Nanobody substitutions at the surface of ThiS

Target, the bacterial thiamine biosynthesis protein ThiS: MRVIVNGEQREVSAASVDALLAELDYEGSHFAIALNYDVVPKSRWAETRLKAGDEIEIITPRQGG

Starting nanobody: QVQLQESGGGLVQPGGSLRLSCAASGDVDSIEVIGWYRQSPGKQRELVATILLGPGLDHVYSVKGRFTISRENAKNAWYLQMNSLKPEDTGVYYCHALDNDDEQSWGQGTQVTVSS

Folding the sequences together gives this model.
Amino acid sequence: MRVIVNGEQREVSAASVDALLAELDYEGSHFAIALNYDVVPKSRWAETRLKAGDEIEIITPRQGG
Amino acid sequence: QVQLQESGGGLVQPGGSLRLSCAASGDVDSIEVIGWYRQSPGKQRELVATILLGPGLDHVYSVKGRFTISRENAKNAWYLQMNSLKPEDTGVYYCHALDNDDEQSWGQGTQVTVSS
Repeated sequence: MRVIVNGEQREVSAASVDALLAELDYEGSHFAIALNYDVVPKSRWAETRLKAGDEIEIITPRQGG
Repeated sequence: QVQLQESGGGLVQPGGSLRLSCAASGDVDSIEVIGWYRQSPGKQRELVATILLGPGLDHVYSVKGRFTISRENAKNAWYLQMNSLKPEDTGVYYCHALDNDDEQSWGQGTQVTVSS
């Protein structure tokens, strides 16, 4: 499905937020995730389903842009 | 438990600026994520900016370039700087916190009205 990740369109196979993080090689759990302008708590990553056109912002412990 | 209190809302003309403050108290060392949300009349509450708190550096995300989230020098307060305000920015602005156990806290909200 096509989704928007950090402002860029991507083709992904993941159906949930936790699966998306694994598909994109994010390790650990120190991220903030916003789905369609709403922060998704960590306990809900596995149950939060994705659909085509979803906007996902992955906020990571990185300097700058 | 974390308590949040917003301030700085008010009436402003289009093109103006406001700076909102969010002050946290209670178990503040457990906070992982601070967010600013807004709820416009008849619409769902939506994220406008968020900050992921370290252990090292903080990491910010703002939905609109006109809005900037930052940490006050004190550990327990955050700002939302809103520039070039438009009537569509009218709404109630809420501070939101997630702690490291996914417990959520919301402030009471502060009204922002952008009108001539």

The site spanned target strand residues Ala32, Glu57 and Ile59, loops around His30, Tyr37 and Pro61, and a helix at Lys42 and Ser43. In the starting nanobody, CDR2 lay against target His30–Ala32 and Ile59–Arg62, CDR3 met target Pro41–Ser43, and the framework covered target Tyr37–Val39. All structures and binding effects described here were computed, not measured. Numbering is sequential along each chain, rather than by an antibody scheme. Each design was compared with the working design, the best so far, initially the starting nanobody.

Design 1. E32L+L57I+L98F+D102N left predicted binding about the same and was not kept. Binder Leu32 gave up the glutamate's salt bridge to target Lys42 and packed on target Phe31, Ala32, Ile59 and Pro61. Phe98 reached beyond target Pro41 to Ala32 and Val39, while Ile57 made no steady contact. Asn102 lost the aspartate's hydrogen bonds to target Ser43, bonding to the Ser29 and Lys42 backbones. Added packing may have offset lost polar contacts, although the pose also changed.

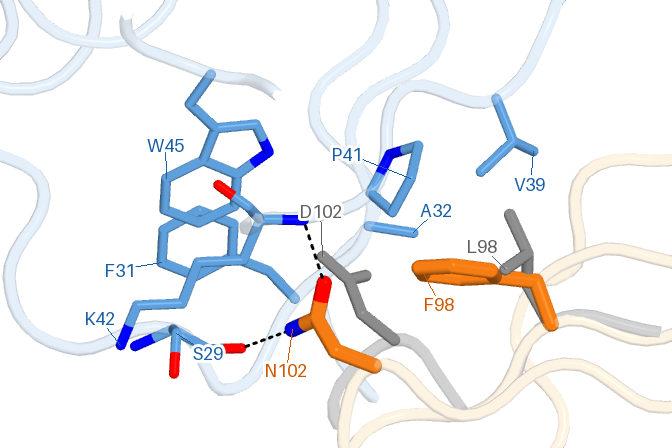
D102N and L98F near target Val39, Pro41 and Lys42, with the old binder laid onto the new pose; old side chains are gray, new ones orange and target residues blue. Throughout, dashed lines are the polar contacts of just the one model drawn; some don't hold up in repeat predictions, and the text doesn't count them.

Design 2. P55V+L57R+L98N+D102E was expected to hurt badly, and no reliable pose emerged. Binder positions 55 and 57 had made little or no contact, but Leu98 had packed on target Pro41 and Asp102 had engaged Pro41–Ser43. A polar amide at 98 or a longer acid at 102 may have suited that patch poorly.

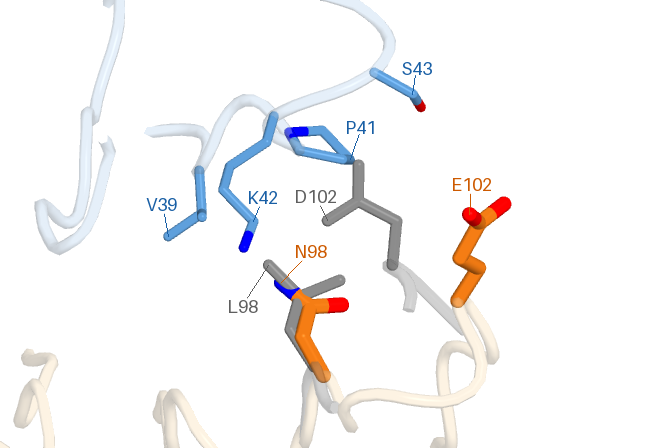
D102E and L98N near target Pro41, Lys42 and Ser43, with the variant laid onto the earlier pose.

Design 3. E32N+L52I+L98I+N100S gave a large predicted loss. Asparagine removed the charge that had paired with target Lys42. Isoleucine, which branches closer to the backbone, replaced the binder leucines packed on target His30–Ala32 and Ile59 (position 52) and on Pro41 (position 98). Asn100 had lacked a steady contact. With the pose uncertain, no single cause could be identified.

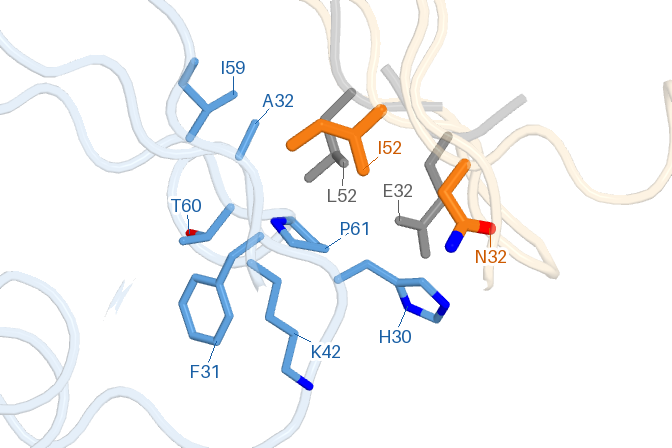
L52I and E32N near target Phe31, Ala32, Lys42 and Ile59.

Design 4. L57Y was expected to make little difference and was not carried forward. Neither leucine nor tyrosine at this CDR2 position held a steady contact with the target, so the ring apparently had no partner in this setting.

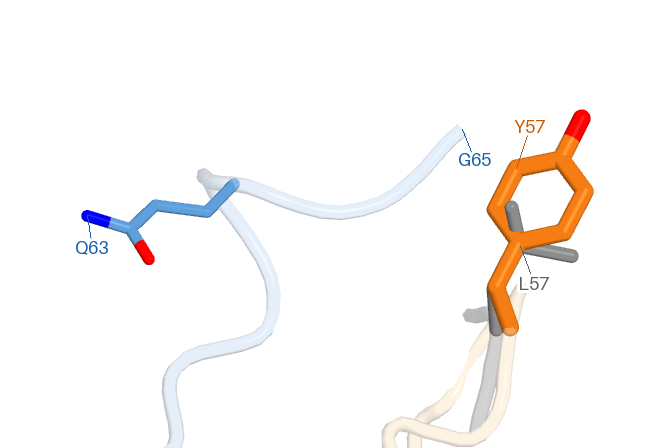
L57Y near target Gln63 and Gly65.

Design 5. L53I+L57K+D102G was expected to be a much weaker binder, and its placement was unresolved. Glycine removed the side chain that had packed and hydrogen-bonded at target Pro41–Ser43, a plausible cost. Binder Leu53 had bonded to target His30 through its backbone, which isoleucine could have disturbed, and lysine added charge at the previously idle position 57.

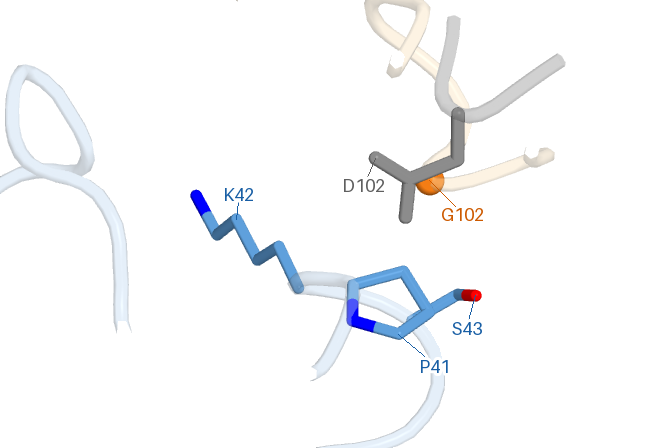
D102G near target Pro41, Lys42 and Ser43.

Design 6. L52Y produced a predicted loss and no dependable pose. Binder Leu52 had sat against target His30, Phe31, Ala32 and Ile59. This largely nonpolar patch probably accommodated leucine more easily than a longer, rigid ring ending in a hydroxyl.

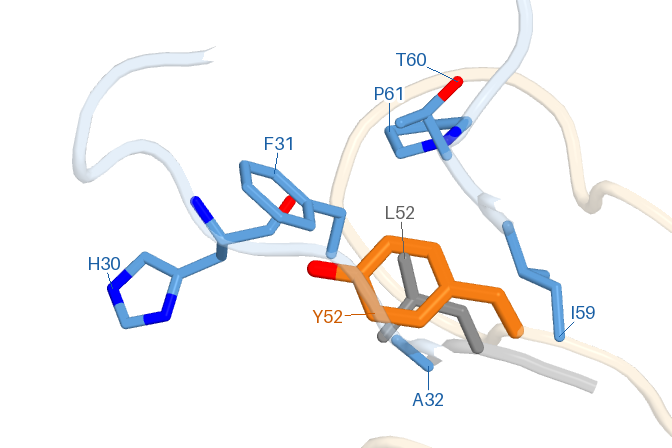
L52Y near target His30, Phe31, Ala32 and Ile59.

Design 7. E32Q+G54L+H59Q was predicted to be roughly neutral and was set aside. Binder Gln32 only grazed target Lys42, and Gln59 kept the packing on target Thr60 and Pro61 without the histidine's hydrogen bonds. Leu54 gained packing on target Pro61, while binder Thr50 lost target Ile59, and Leu52 and Leu53 lost His30. That so much could go at no clear predicted cost suggested these contacts were replaceable.

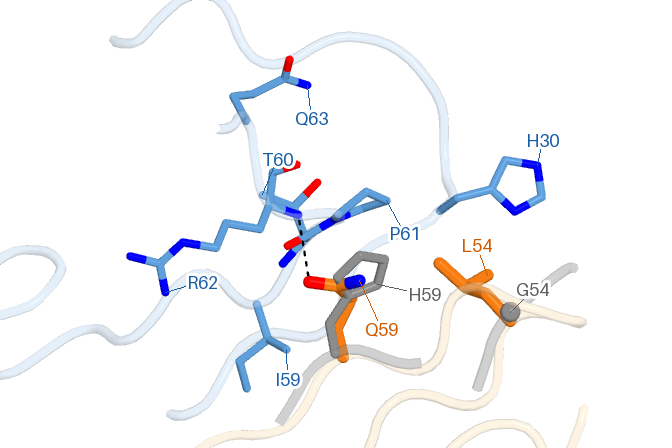
H59Q and G54L near target His30, Thr60, Pro61 and Arg62.

Design 8. E32D+L53A+L57R+L98S was expected to hurt, and the complex could not be modelled with confidence. Aspartate shortened the binder's reach toward target Lys42, and serine removed the nonpolar bulk that had rested on target Pro41. Either could have contributed, as could the trimmed side chain at 53 or the new charge at 57.

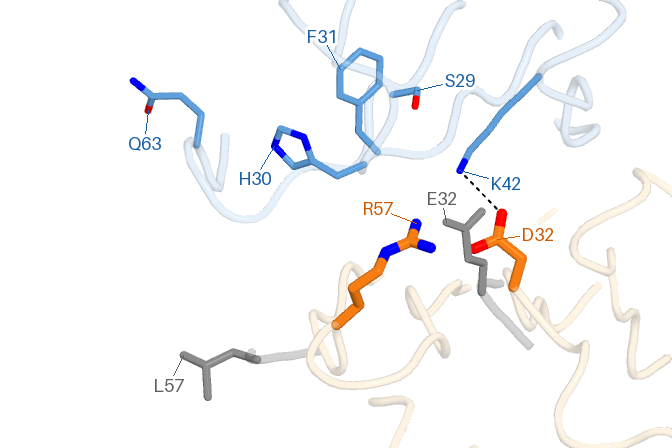
E32D and L57R near target His30, Lys42 and Gln63.

Design 9. V33I+T50L+G54F+N100D gave a predicted gain and became the working design. Binder Ile33 and Leu50 kept their predecessors' contacts with target Ala32 and Ile59, respectively, using larger nonpolar side chains. Phe54 packed on target His30 and Phe31, where glycine had only brushed His30, and Asp100 lightly touched target Lys42. Binder Leu52 and Leu57 gained target Pro61, while Leu52 and Leu53 lost their His30 contacts. Fuller hydrophobic coverage was a likely explanation, although no substitution was isolated.

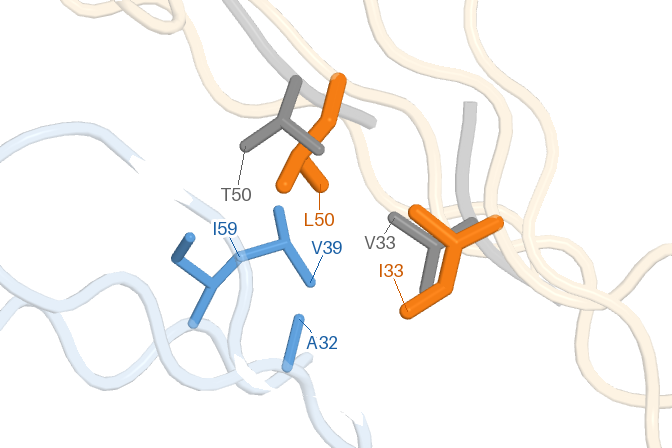
T50L and V33I near target Ala32, Val39 and Ile59.

Design 10. With L98W, the nanobody was expected to be a weaker binder. Tryptophan added target Val39 to the existing Pro41 contact, and binder Lys64 reached target Tyr37. However, binder Ile33 lost target Ala32, and Asp102 lost its hydrogen bond to the target Lys42 backbone. The large indole may have gained its contact by displacing its neighbours.

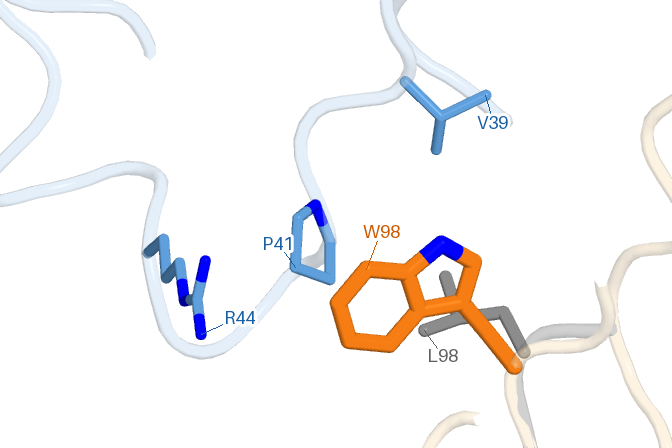
L98W near target Val39, Pro41 and Arg44.

Design 11. L57Y+L98V+D102S was expected to help, and all three substitutions were carried forward. Binder Tyr57 packed on target His30, Pro61 and Gln63, where leucine had met only Pro61. Val98 made only glancing contact with target Val39 and Pro41, and binder Gln104 now packed on Pro41. Ser102 retained packing and a backbone hydrogen bond at target Ser43. Tyrosine had been neutral in design 4, so any benefit from it probably depended on the other substitutions made here or in design 9.

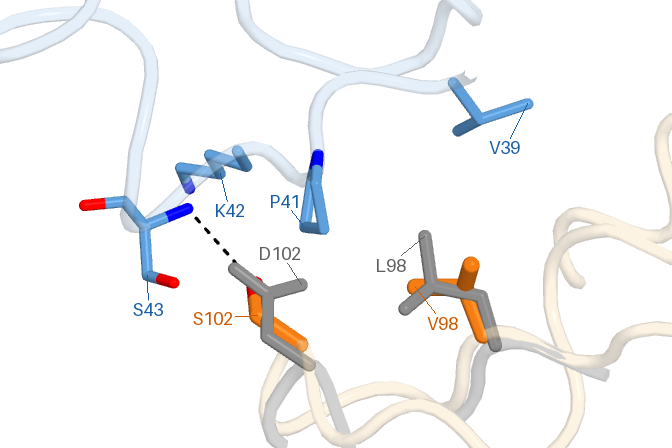
D102S and L98V near target Val39, Pro41, Lys42 and Ser43.

Design 12. I33V+L50F+Y57Q+S102N led to a large predicted loss, leaving no credible pose. Binder Leu50 had fitted against target Ala32 and Ile59, where phenylalanine may have been too bulky. Glutamine removed the ring that had covered target His30 and Pro61, and the side chains facing target Ala32 (position 33) and Ser43 (position 102) changed too.

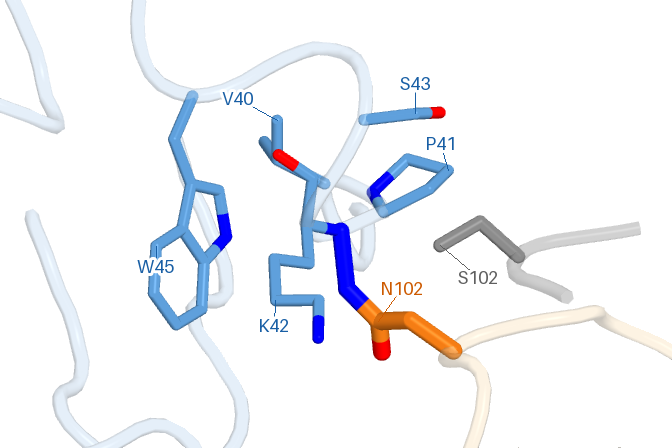
S102N near target Pro41, Lys42 and Ser43.

Design 13. I34A was expected to be a stronger binder and became the working design. Neither side chain at this CDR1 position contacted the target steadily. Elsewhere, binder Tyr57 gained a hydrogen bond to the target His30 backbone and His59 gained packing on target Thr60 and Pro61, while Leu52 lost Thr60. The effect appeared indirect, perhaps because the smaller residue let CDR2 settle differently.

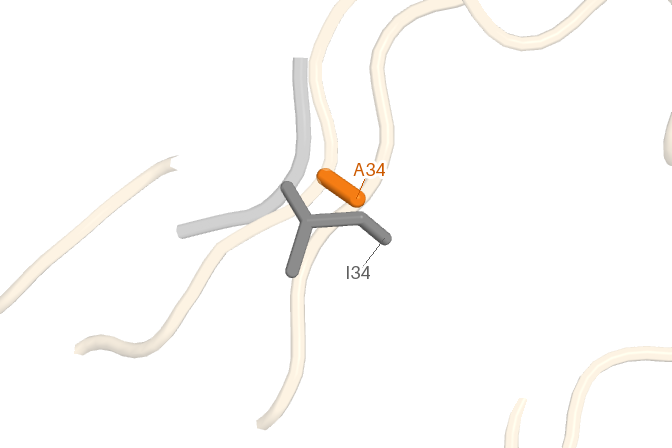
I34A, with no target residue close enough to be drawn.

Design 14. For L52F+P55G+S102R the predicted loss was large, and the pose was indeterminate. A ring again replaced binder Leu52 against target Phe31, Ala32 and Ile59. Glycine may have loosened CDR2, and arginine put a long, positive side chain where serine had bonded to target Ser43, next to Lys42. Their separate effects were unknown.

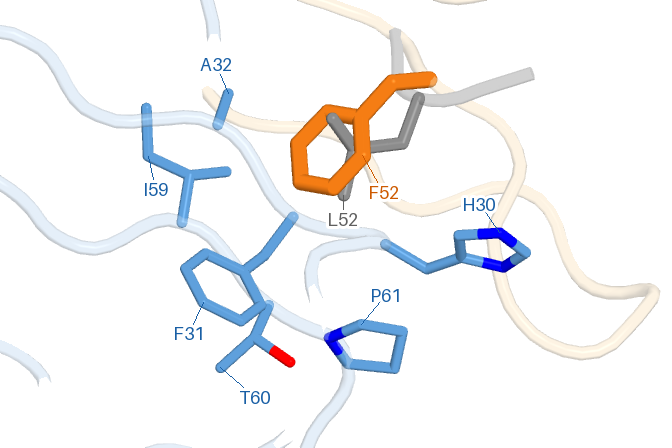
L52F near target Phe31, Ala32 and Ile59, with the variant laid onto the earlier pose.

Design 15. S102Y was expected to hurt. The binder tyrosine packed on target Lys42 and Ser43 but lacked the serine's hydrogen bond to the Ser43 backbone. Broader packing apparently did not compensate for that bond.

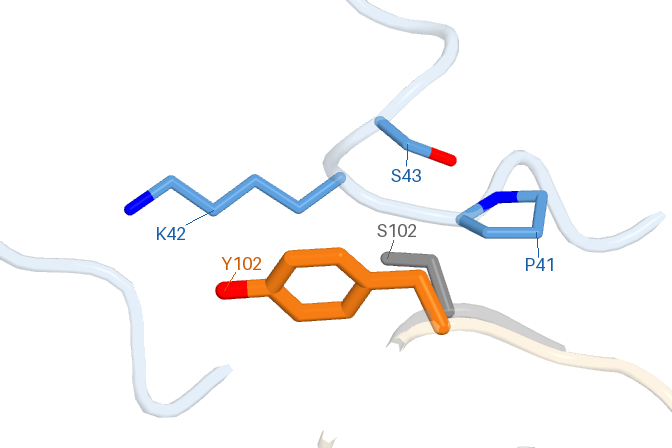
S102Y near target Pro41, Lys42 and Ser43.

Design 16. L52E+F54V+H59T+S102D was expected to bind far more weakly and yielded no trustworthy pose. Glutamate brought charge to the nonpolar patch at target Phe31, Ala32 and Ile59, a likely penalty. Valine removed the ring on target His30 and Phe31, and threonine replaced the histidine on target Thr60 and Pro61. Aspartate at 102 had been compatible with earlier poses, making it a less obvious cause.

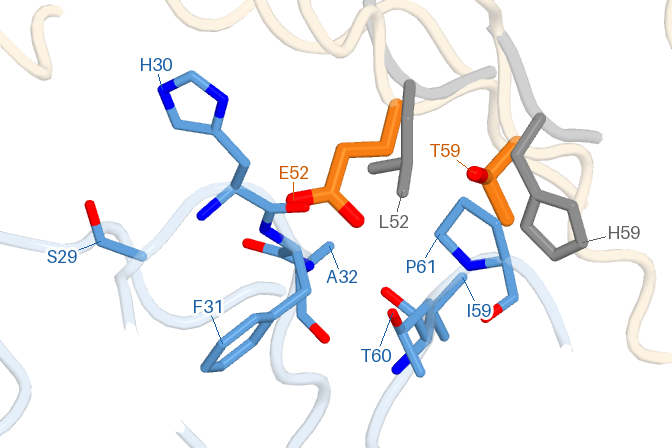
L52E and H59T near target Phe31, Ile59, Thr60 and Pro61, with the variant laid onto the earlier pose.

Design 17. L52Y+H96F+S102H was expected to hurt severely. Binder His96 had packed on target Val39, Ser102 had bonded to target Ser43, and Leu52 had covered target Phe31, Ala32 and Ile59. No convincing pose remained to show new contacts, but design 6 made the tyrosine a suspect.

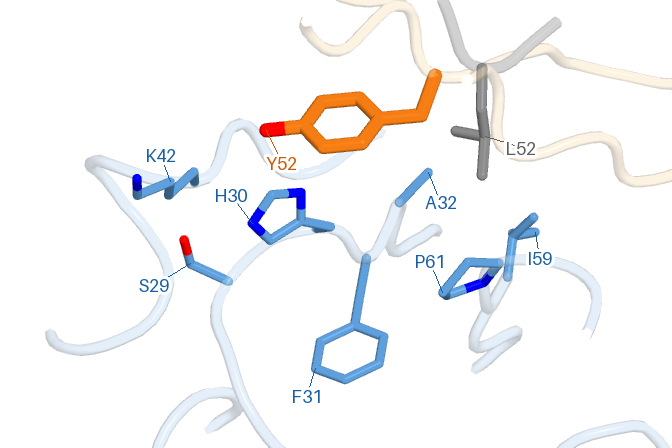
L52Y near target Phe31, Ala32, Ile59 and Pro61.

Design 18. L52Y alone caused a large predicted loss, again without a settled pose. It was therefore sufficient to account for design 17. The surface at target Phe31, Ala32 and Ile59 seemed to suit tyrosine no better after the surrounding binder residues had changed.

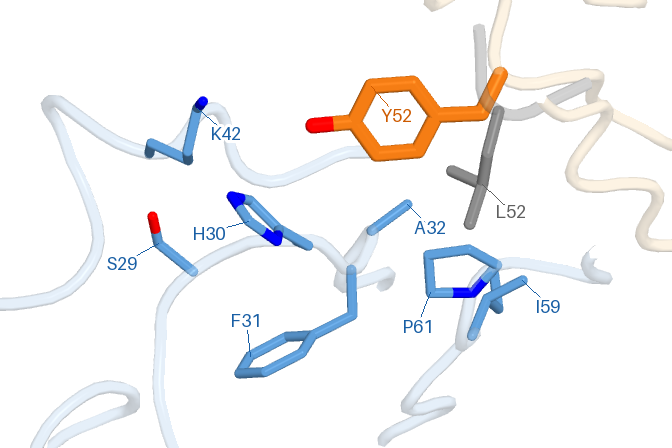
L52Y near target His30, Phe31, Ala32 and Ile59.

Design 19. S102N resulted in a predicted loss. The binder asparagine packed on target Lys42 and Ser43, but its hydrogen bond went to the backbone of Lys42 instead of Ser43. Binder Glu46 also lost its packing on target Tyr37. As in design 15, the Ser43 bond appeared to matter in this pose, although design 1 had done without it in another.

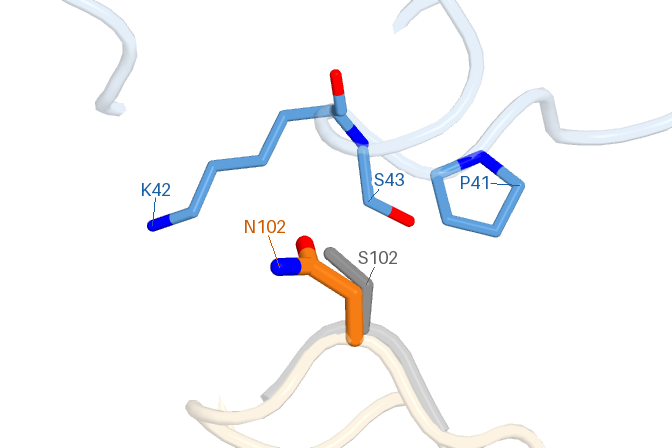
S102N near target Pro41, Lys42 and Ser43.

The best overall was design 13, carrying V33I+I34A+T50L+G54F+L57Y+L98V+N100D+D102S. It had a confidently modelled interface and was expected to be a much stronger binder than the starting nanobody.

Final sequence: QVQLQESGGGLVQPGGSLRLSCAASGDVDSIEIAGWYRQSPGKQRELVALILLFPGYDHVYSVKGRFTISRENAKNAWYLQMNSLKPEDTGVYYCHAVDDDSEQSWGQGTQVTVSS

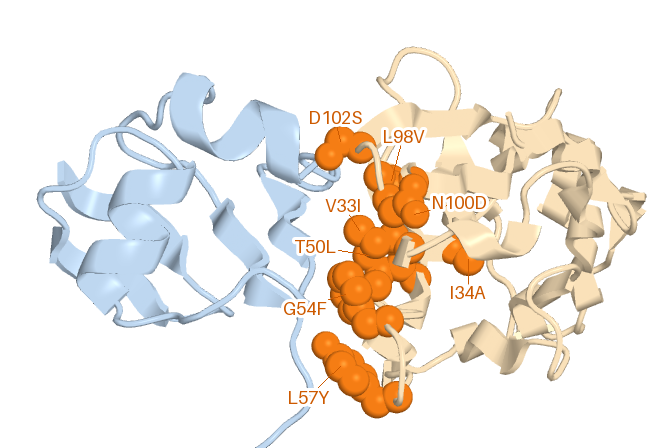
The whole final complex, with the target pale blue, the binder pale orange and side chains that differ from the start as orange spheres.

The predictions favored aliphatic coverage of target Phe31, Ala32 and Ile59 by binder Ile33, Leu50 and Leu52. Beside these, rings at binder positions 54, 57 and 59 covered target His30, Phe31, Thr60 and Pro61, with Tyr57 and His59 also hydrogen-bonding to the target backbone. Binder framework residues Tyr37, Leu47 and Val63 held the target Tyr37–Val39 loop, and Tyr61 packed on target Glu57 and Ile59; these were never varied.

Small residues were favored at binder position 34, away from the interface, and at 102, where serine bonded to the target Ser43 backbone. The predictions argued against tyrosine at 52, tryptophan at 98, and tyrosine or asparagine in place of Ser102. Only Ala34 was isolated as a predicted gain, so the other retained substitutions were supported as groups.